Designing a minibinder for a Burkholderiaceae calcium-binding protein

The target was a calcium-binding protein from Burkholderiaceae.

Target sequence, possibly one domain of the protein: MATSAVDAKREHRITMEIVVDTYTAEECATAWYCYLEDQLAFPFKARVRQAMTASPLHIGESVTVIALAHDQLCRHAIFVVVRHGTREIVVPLAQLVPVASNRNTREAVADWHYWHDHGYSF

Starting minibinder: QSKIKEKLKELIEFFESGGLSPEILKNTVEGFSLESFVAFIKSFIDEEDHEELAEALWNYLNQ

Predicted structure:
Amino acid sequence: MATSAVDAKREHRITMEIVVDTYTAEECATAWYCYLEDQLAFPFKARVRQAMTASPLHIGESVTVIALAHDQLCRHAIFVVVRHGTREIVVPLAQLVPVASNRNTREAVADWHYWHDHGYSF
Amino acid sequence: QSKIKEKLKELIEFFESGGLSPEILKNTVEGFSLESFVAFIKSFIDEEDHEELAEALWNYLNQ
């Protein structure tokens, strides 16, 4: 349920622009992937906002987000390739918040956060 | 046994074609328990035998 005017606007954008006219889980995943691919400006710096079981990152750590993981790897959630120290690893986008990035990147990641945090799936 | 080995090869090729080399996978899952690794692998595949495949990949990456 939307709890603010910002949440309502974001939910509207998601339902009416991002996943509009999708009918299957696969179509929904592709719609999200295409939207994020179009809006995200790589590379961008990010900070870890939450711990997740299938990720080695801890809250407060900094990474550089290099790219979306390949579409074939994003059929259930959106993953990104990040540089963490001297290593490249793959982590869920939902775990990360952009810092000092352009508006399109910040807004697109916030849209994905909204989807993830409200328990939506595909 | 040889069926799992063939499926493991295909899984490795699947990740590589998506840009996740064994090196990137190993770096990502360093320090995971097997349970966390199985959950991680389940995010990428829909196979009914995903636990067996994940365990095989786990052993491959940790040798």

Nothing was measured in the lab; all structures and effects described here were computed predictions.

The first candidate combined F15→S in the binder's first helix with L20→P in the following loop. Both original residues rested against the target's L73, and L20 also reached V90. Predicted binding fell sharply. The binder could not be placed reliably on the target. Lost hydrophobic surface or a loop constrained by proline could have been responsible, but the two effects could not be separated.

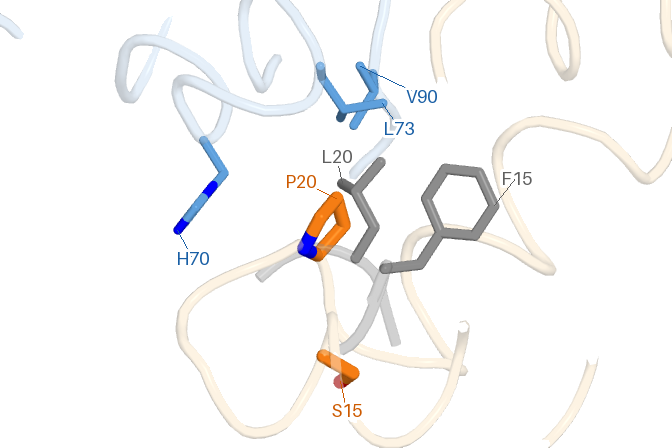
Binder substitutions F15→S and L20→P near target H70, L73 and V90, with old side chains in gray, new ones in orange and target residues in blue. Throughout, dashed lines are the polar contacts of just the one model drawn; only those that persist from model to model count as bonds in the text.

S43→L changed a serine in the binder's third helix that lay against the target's F79. Predicted binding improved, and this candidate became the parent, the design on which further substitutions were made. Leucine kept the F79 contact, while binder I24 gained one with target V90. A larger, nonpolar side chain probably suited the aromatic ring better than a small hydroxyl group did.

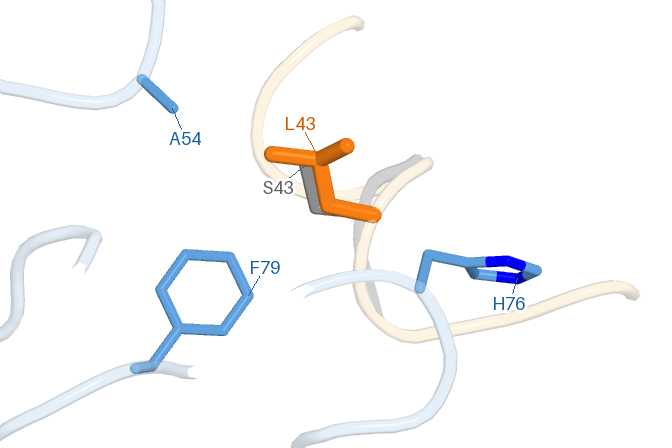
Binder substitution S43→L with target A54, H76 and F79.

Next, F15→D was paired with F32→D. Binder F15 touched the target's L73, and F32, in the loop after the second helix, covered target loop residues A54, S55 and P56. The pair greatly reduced predicted binding and was dropped. No dependable model of the complex emerged. Charged aspartates are costly to bury in place of aromatic rings, a likely problem at either site.

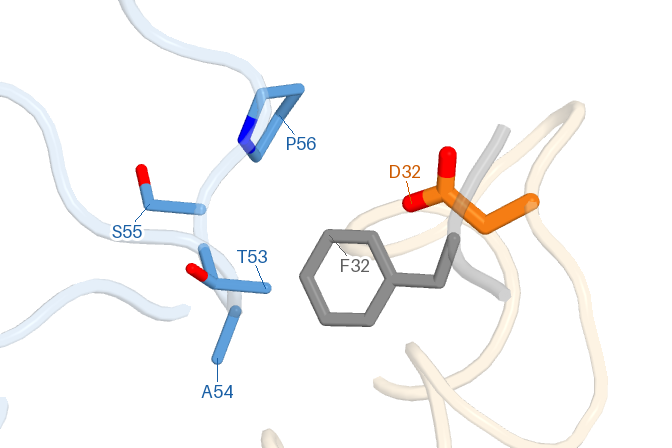
Binder substitution F32→D beside target T53, A54, S55 and P56.

In the binder's third helix, F44→I replaced a ring that contacted the target's L73 and F79. Predicted binding was reduced, so F44 stayed. Isoleucine reached the same partners, and binder F40 and D46 gained packing against target F79 and H76, respectively. However, binder I24 and F40 both lost target V90. The smaller, branched side chain may have shifted how the whole hydrophobic face settled.

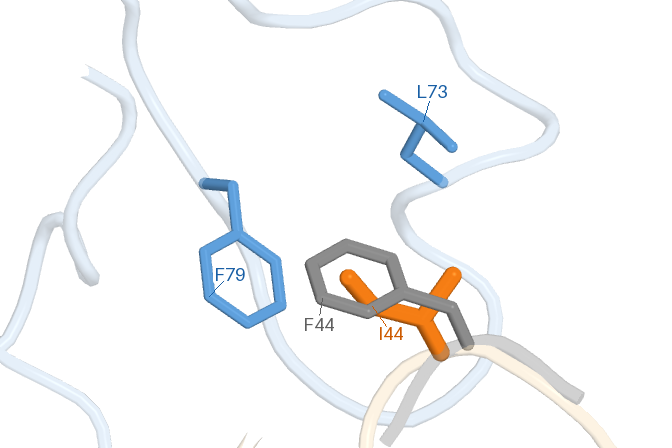
Binder substitution F44→I with target L73 and F79.

E30→Y exchanged a glutamate in the binder's second helix that formed a salt bridge with the target's R87. Predicted binding was essentially unchanged, and the parent was kept. Tyrosine found no lasting partner, while binder D46 gained packing against target H76. The salt bridge apparently contributed little, as often happens when water competes for both charges.

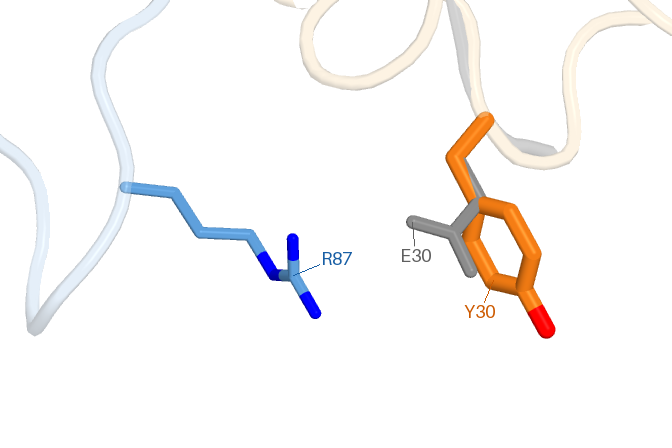
Binder substitution E30→Y near target R87.

F40→V shortened a side chain in the binder's third helix that spanned the target's A54 and V90. This reduced predicted binding and was not carried forward. Valine held on to A54 but lost V90, suggesting that phenylalanine's reach mattered. A new hydrogen bond from binder N27 to the backbone of target E88 was evidently not enough to compensate.

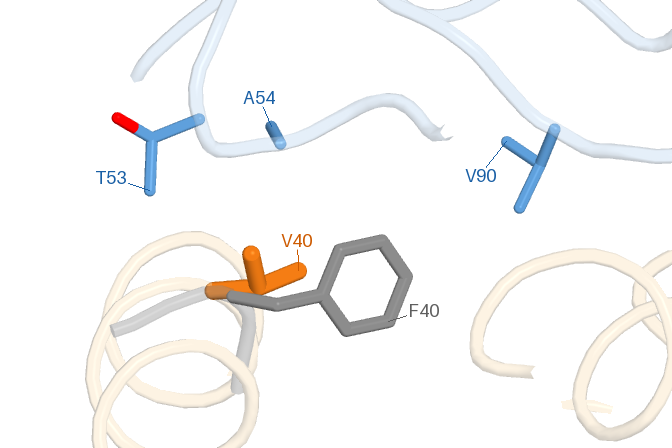
Binder substitution F40→V with target T53, A54 and V90.

Another candidate joined F15→I, at the binder ring touching target L73, with E30→D, at the glutamate paired with target R87. Predicted binding dropped, and neither was kept. Aspartate preserved the salt bridge, whereas isoleucine only grazed L73. Since position 30 had already tolerated tyrosine, thinner packing at position 15 seemed the likelier cause, although F15→I was not tested alone.

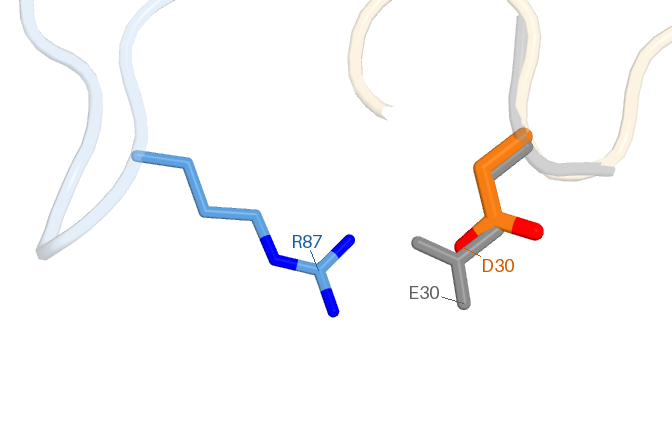
Binder substitution E30→D near target R87.

L20→Y put an aromatic ring in the binder's first loop, where leucine nestled against the target's L73 and V90. The loss in predicted binding was large, and the parent stood. The prediction gave no trustworthy arrangement in which to inspect contacts. One plausible reading is that this site had too little room for tyrosine.

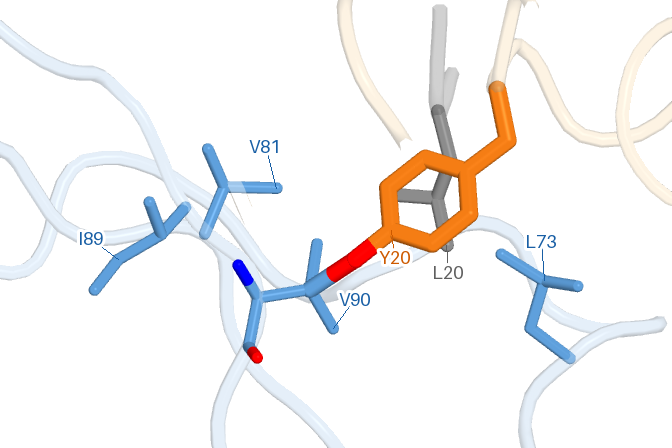
Binder substitution L20→Y among target L73, V81, I89 and V90.

F32→R replaced the binder ring lying across the target's A54, S55 and P56. Predicted binding was reduced, and F32 remained. Arginine touched target S55 and P56 and hydrogen-bonded to the backbone of T53 and S55. Binder A39 and L43 also gained contacts with that loop, but binder I24 lost target I89 and V90, and binder T28 lost I89. The gains on the loop seem to have come at the expense of packing on the target's strand.

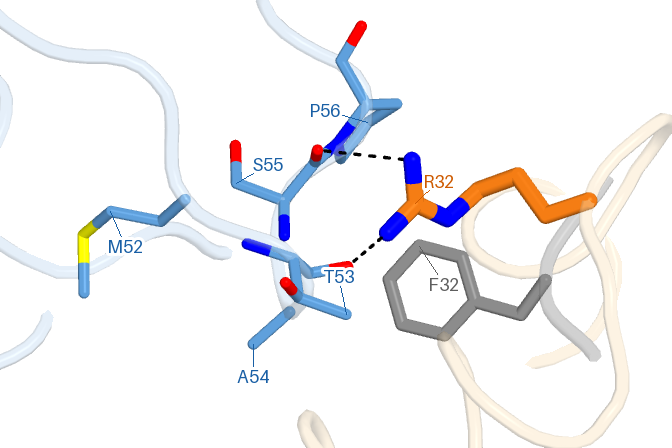
Binder substitution F32→R alongside target M52, T53, A54, S55 and P56.

S17→N and A39→E were tried together. In the binder's first helix, S17 hydrogen-bonded to the target's Q72; in the third, A39 just brushed target T53. Predicted binding improved, and both entered the parent. N17 made a backbone hydrogen bond to target H70 in place of the Q72 bond, and binder N27 gained one to the backbone of target E88. E39 had no consistent contact. The new bonds may have helped, but neither substitution could be credited alone.

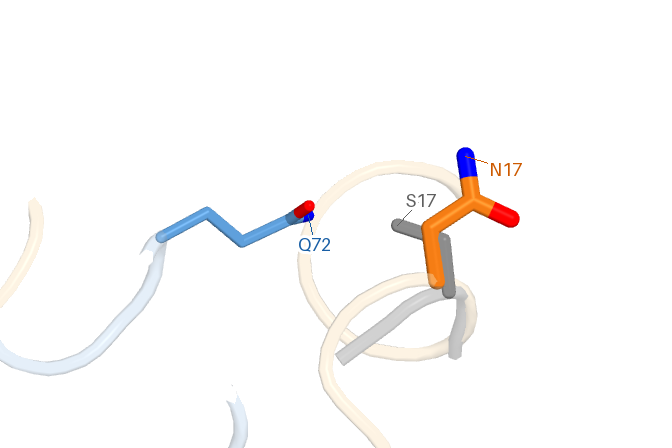
Binder substitution S17→N near target Q72.

The next candidate carried F44→W and D46→L. Binder F44 sat against the target's L73 and F79, while D46, in the following loop, hydrogen-bonded to target H76. Together they cut predicted binding severely and were discarded. Tryptophan kept both contacts and added a hydrogen bond to the L73 backbone, but leucine hardly reached H76. The bonds from binder N17 and N27 to target H70 and E88 also disappeared, suggesting a disturbance well beyond the substituted sites.

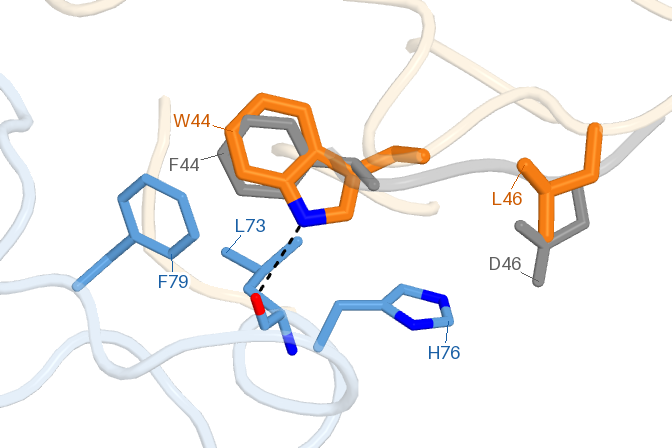
Binder substitutions F44→W and D46→L with target L73, H76 and F79.

F32→Q placed a neutral, polar side chain where the binder's phenylalanine covered target A54, S55 and P56. Predicted binding declined, leaving the parent as it was. Glutamine made only glancing contact with S55 and P56. Taken with the arginine result, this suggested that the target loop favored a broad nonpolar surface over a flexible polar one.

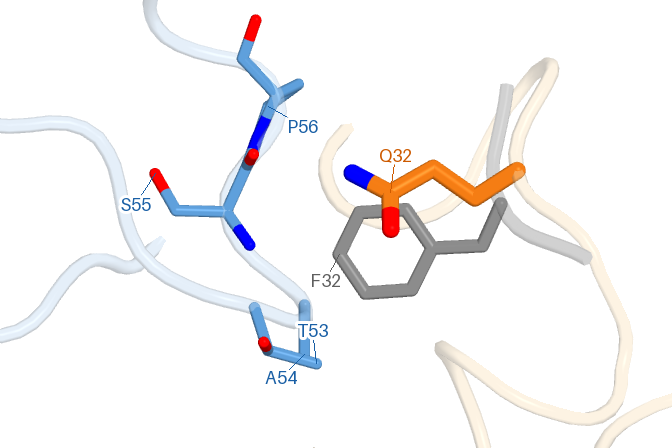
Binder substitution F32→Q beside target T53, A54, S55 and P56.

G19→E added a side chain in the binder's first loop, where glycine lightly touched the target's H70 and V81. The result was reduced predicted binding, so glycine stayed. Glutamate made no stable contact, binder N17 and G18 lost their backbone hydrogen bonds with H70, and binder I24 lost target V90. Glycine can adopt backbone angles that other residues resist, and it may have allowed the turn that positioned its neighbors.

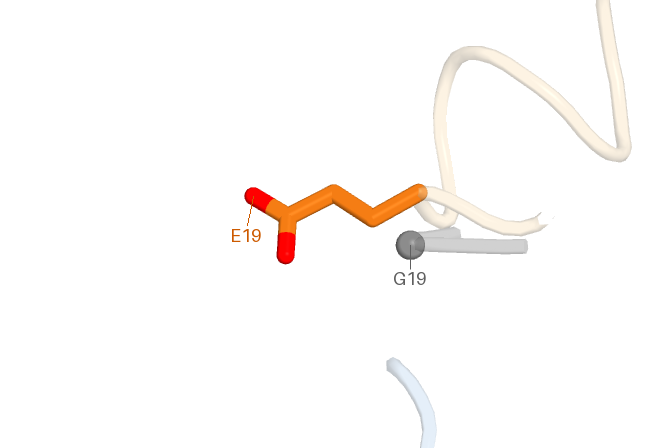
Binder substitution G19→E, with no target residue close enough to be drawn.

L20→V trimmed the binder loop residue that met the target's L73 and V90. With predicted binding improved, this candidate became the parent. Valine retained both contacts, and binder E39 now touched target T53. Given the tyrosine result, a compact hydrophobic residue probably fitted this confined site best, perhaps letting the rest of the binder settle closer.

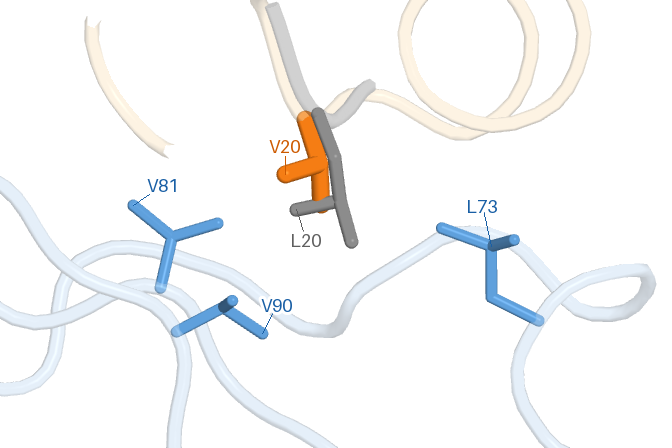
Binder substitution L20→V among target L73, V81 and V90.

Q1→N altered the binder's N-terminal residue, which had no persistent contact with the target. Predicted binding stayed about the same, and the substitution was not adopted. Asparagine found no partner either, as might be expected from swapping similar amides away from the interface.

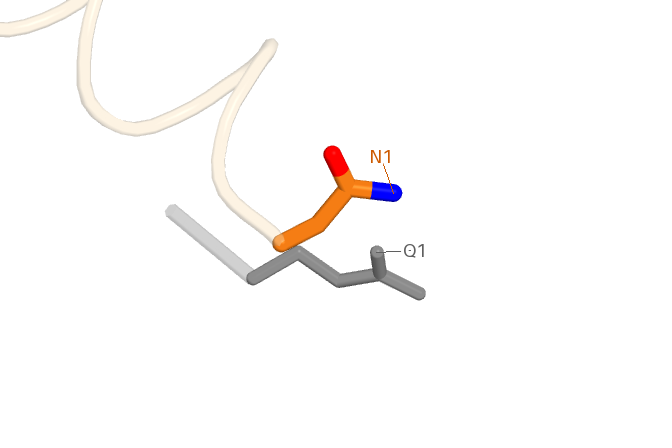
Binder substitution Q1→N, with no target residue near enough to appear.

F44→W was then made on its own, enlarging the binder ring against target L73 and F79. It reduced predicted binding and was set aside. Tryptophan again kept both contacts and hydrogen-bonded to the L73 backbone, but binder F40 lost target V90, just as with isoleucine at position 44. Phenylalanine thus appeared to be the best fit of the three. The steeper fall with D46→L included hinted that D46 mattered too, though the parents differed.

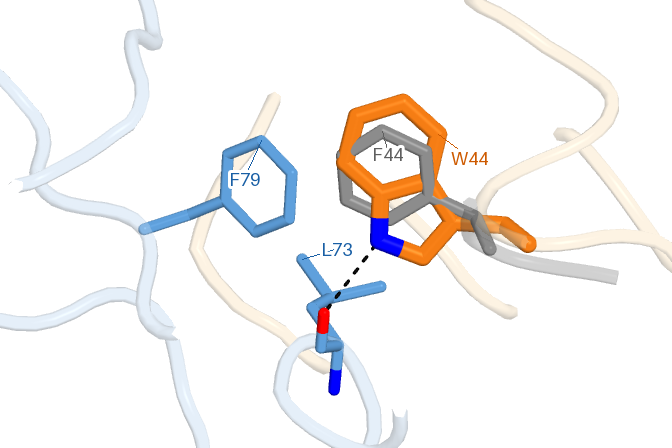
Binder substitution F44→W with target L73 and F79.

T28→R changed a threonine in the binder's second helix that touched the target's I89 and V90 and hydrogen-bonded to the V90 backbone. Predicted binding was greatly reduced, and T28 was retained. Arginine still touched both residues and formed a salt bridge with target E88, but the backbone bond was gone. Binder V20 also lost target L73 and V90, and binder G18 lost its bond with target H70. The long side chain probably pushed that part of the binder away.

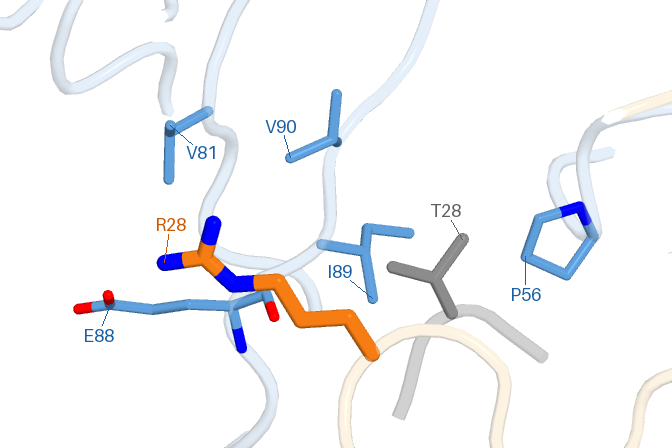
Binder substitution T28→R among target P56, V81, E88, I89 and V90.

In the binder's first helix, F14→L replaced a residue that leaned on the target's Q72 and L73 and made a backbone hydrogen bond to Q72. There was no appreciable change in predicted binding, so the parent kept F14. Leucine touched both residues without the hydrogen bond, suggesting that nonpolar coverage was enough here.

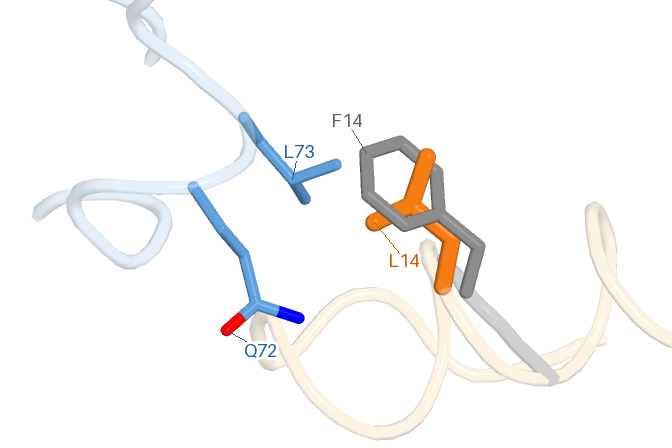
Binder substitution F14→L with target Q72 and L73.

The best design carried S17→N, L20→V, A39→E and S43→L. Its predicted binding was greatly improved over the starting design, and its interface was modelled with confidence.

Final sequence: QSKIKEKLKELIEFFENGGVSPEILKNTVEGFSLESFVEFIKLFIDEEDHEELAEALWNYLNQ

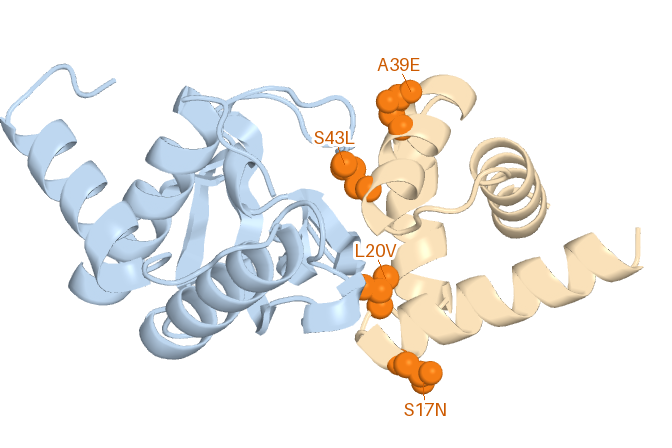
The whole final complex, with the target in pale blue, the binder in pale orange and the side chains from S17→N, L20→V, A39→E and S43→L as orange spheres.

Overall, the predictions favored a closely fitted hydrophobic face over the target's L73, F79, I89 and V90 and its A54 to P56 loop. On the binder, that meant phenylalanine at 32, 40, 44 and probably 15, leucine at 43 and a compact valine at 20, with I24 lying along the target's strand. They also favored threonine at 28, bonding to the target's V90 backbone, and glycine at 19, beside the residues that bonded to target H70. Binder N17 and E39 were supported only as a pair, and D46 seemed worth keeping, while positions 1, 14 and 30 each tolerated a replacement.

The predictions argued against polar or charged residues at binder position 32, bulky ones at 20 or 28, a shorter one at 40, and either a smaller or a larger one at 44. An added hydrogen bond or salt bridge did not make up for lost hydrophobic contact, especially around the target's V90.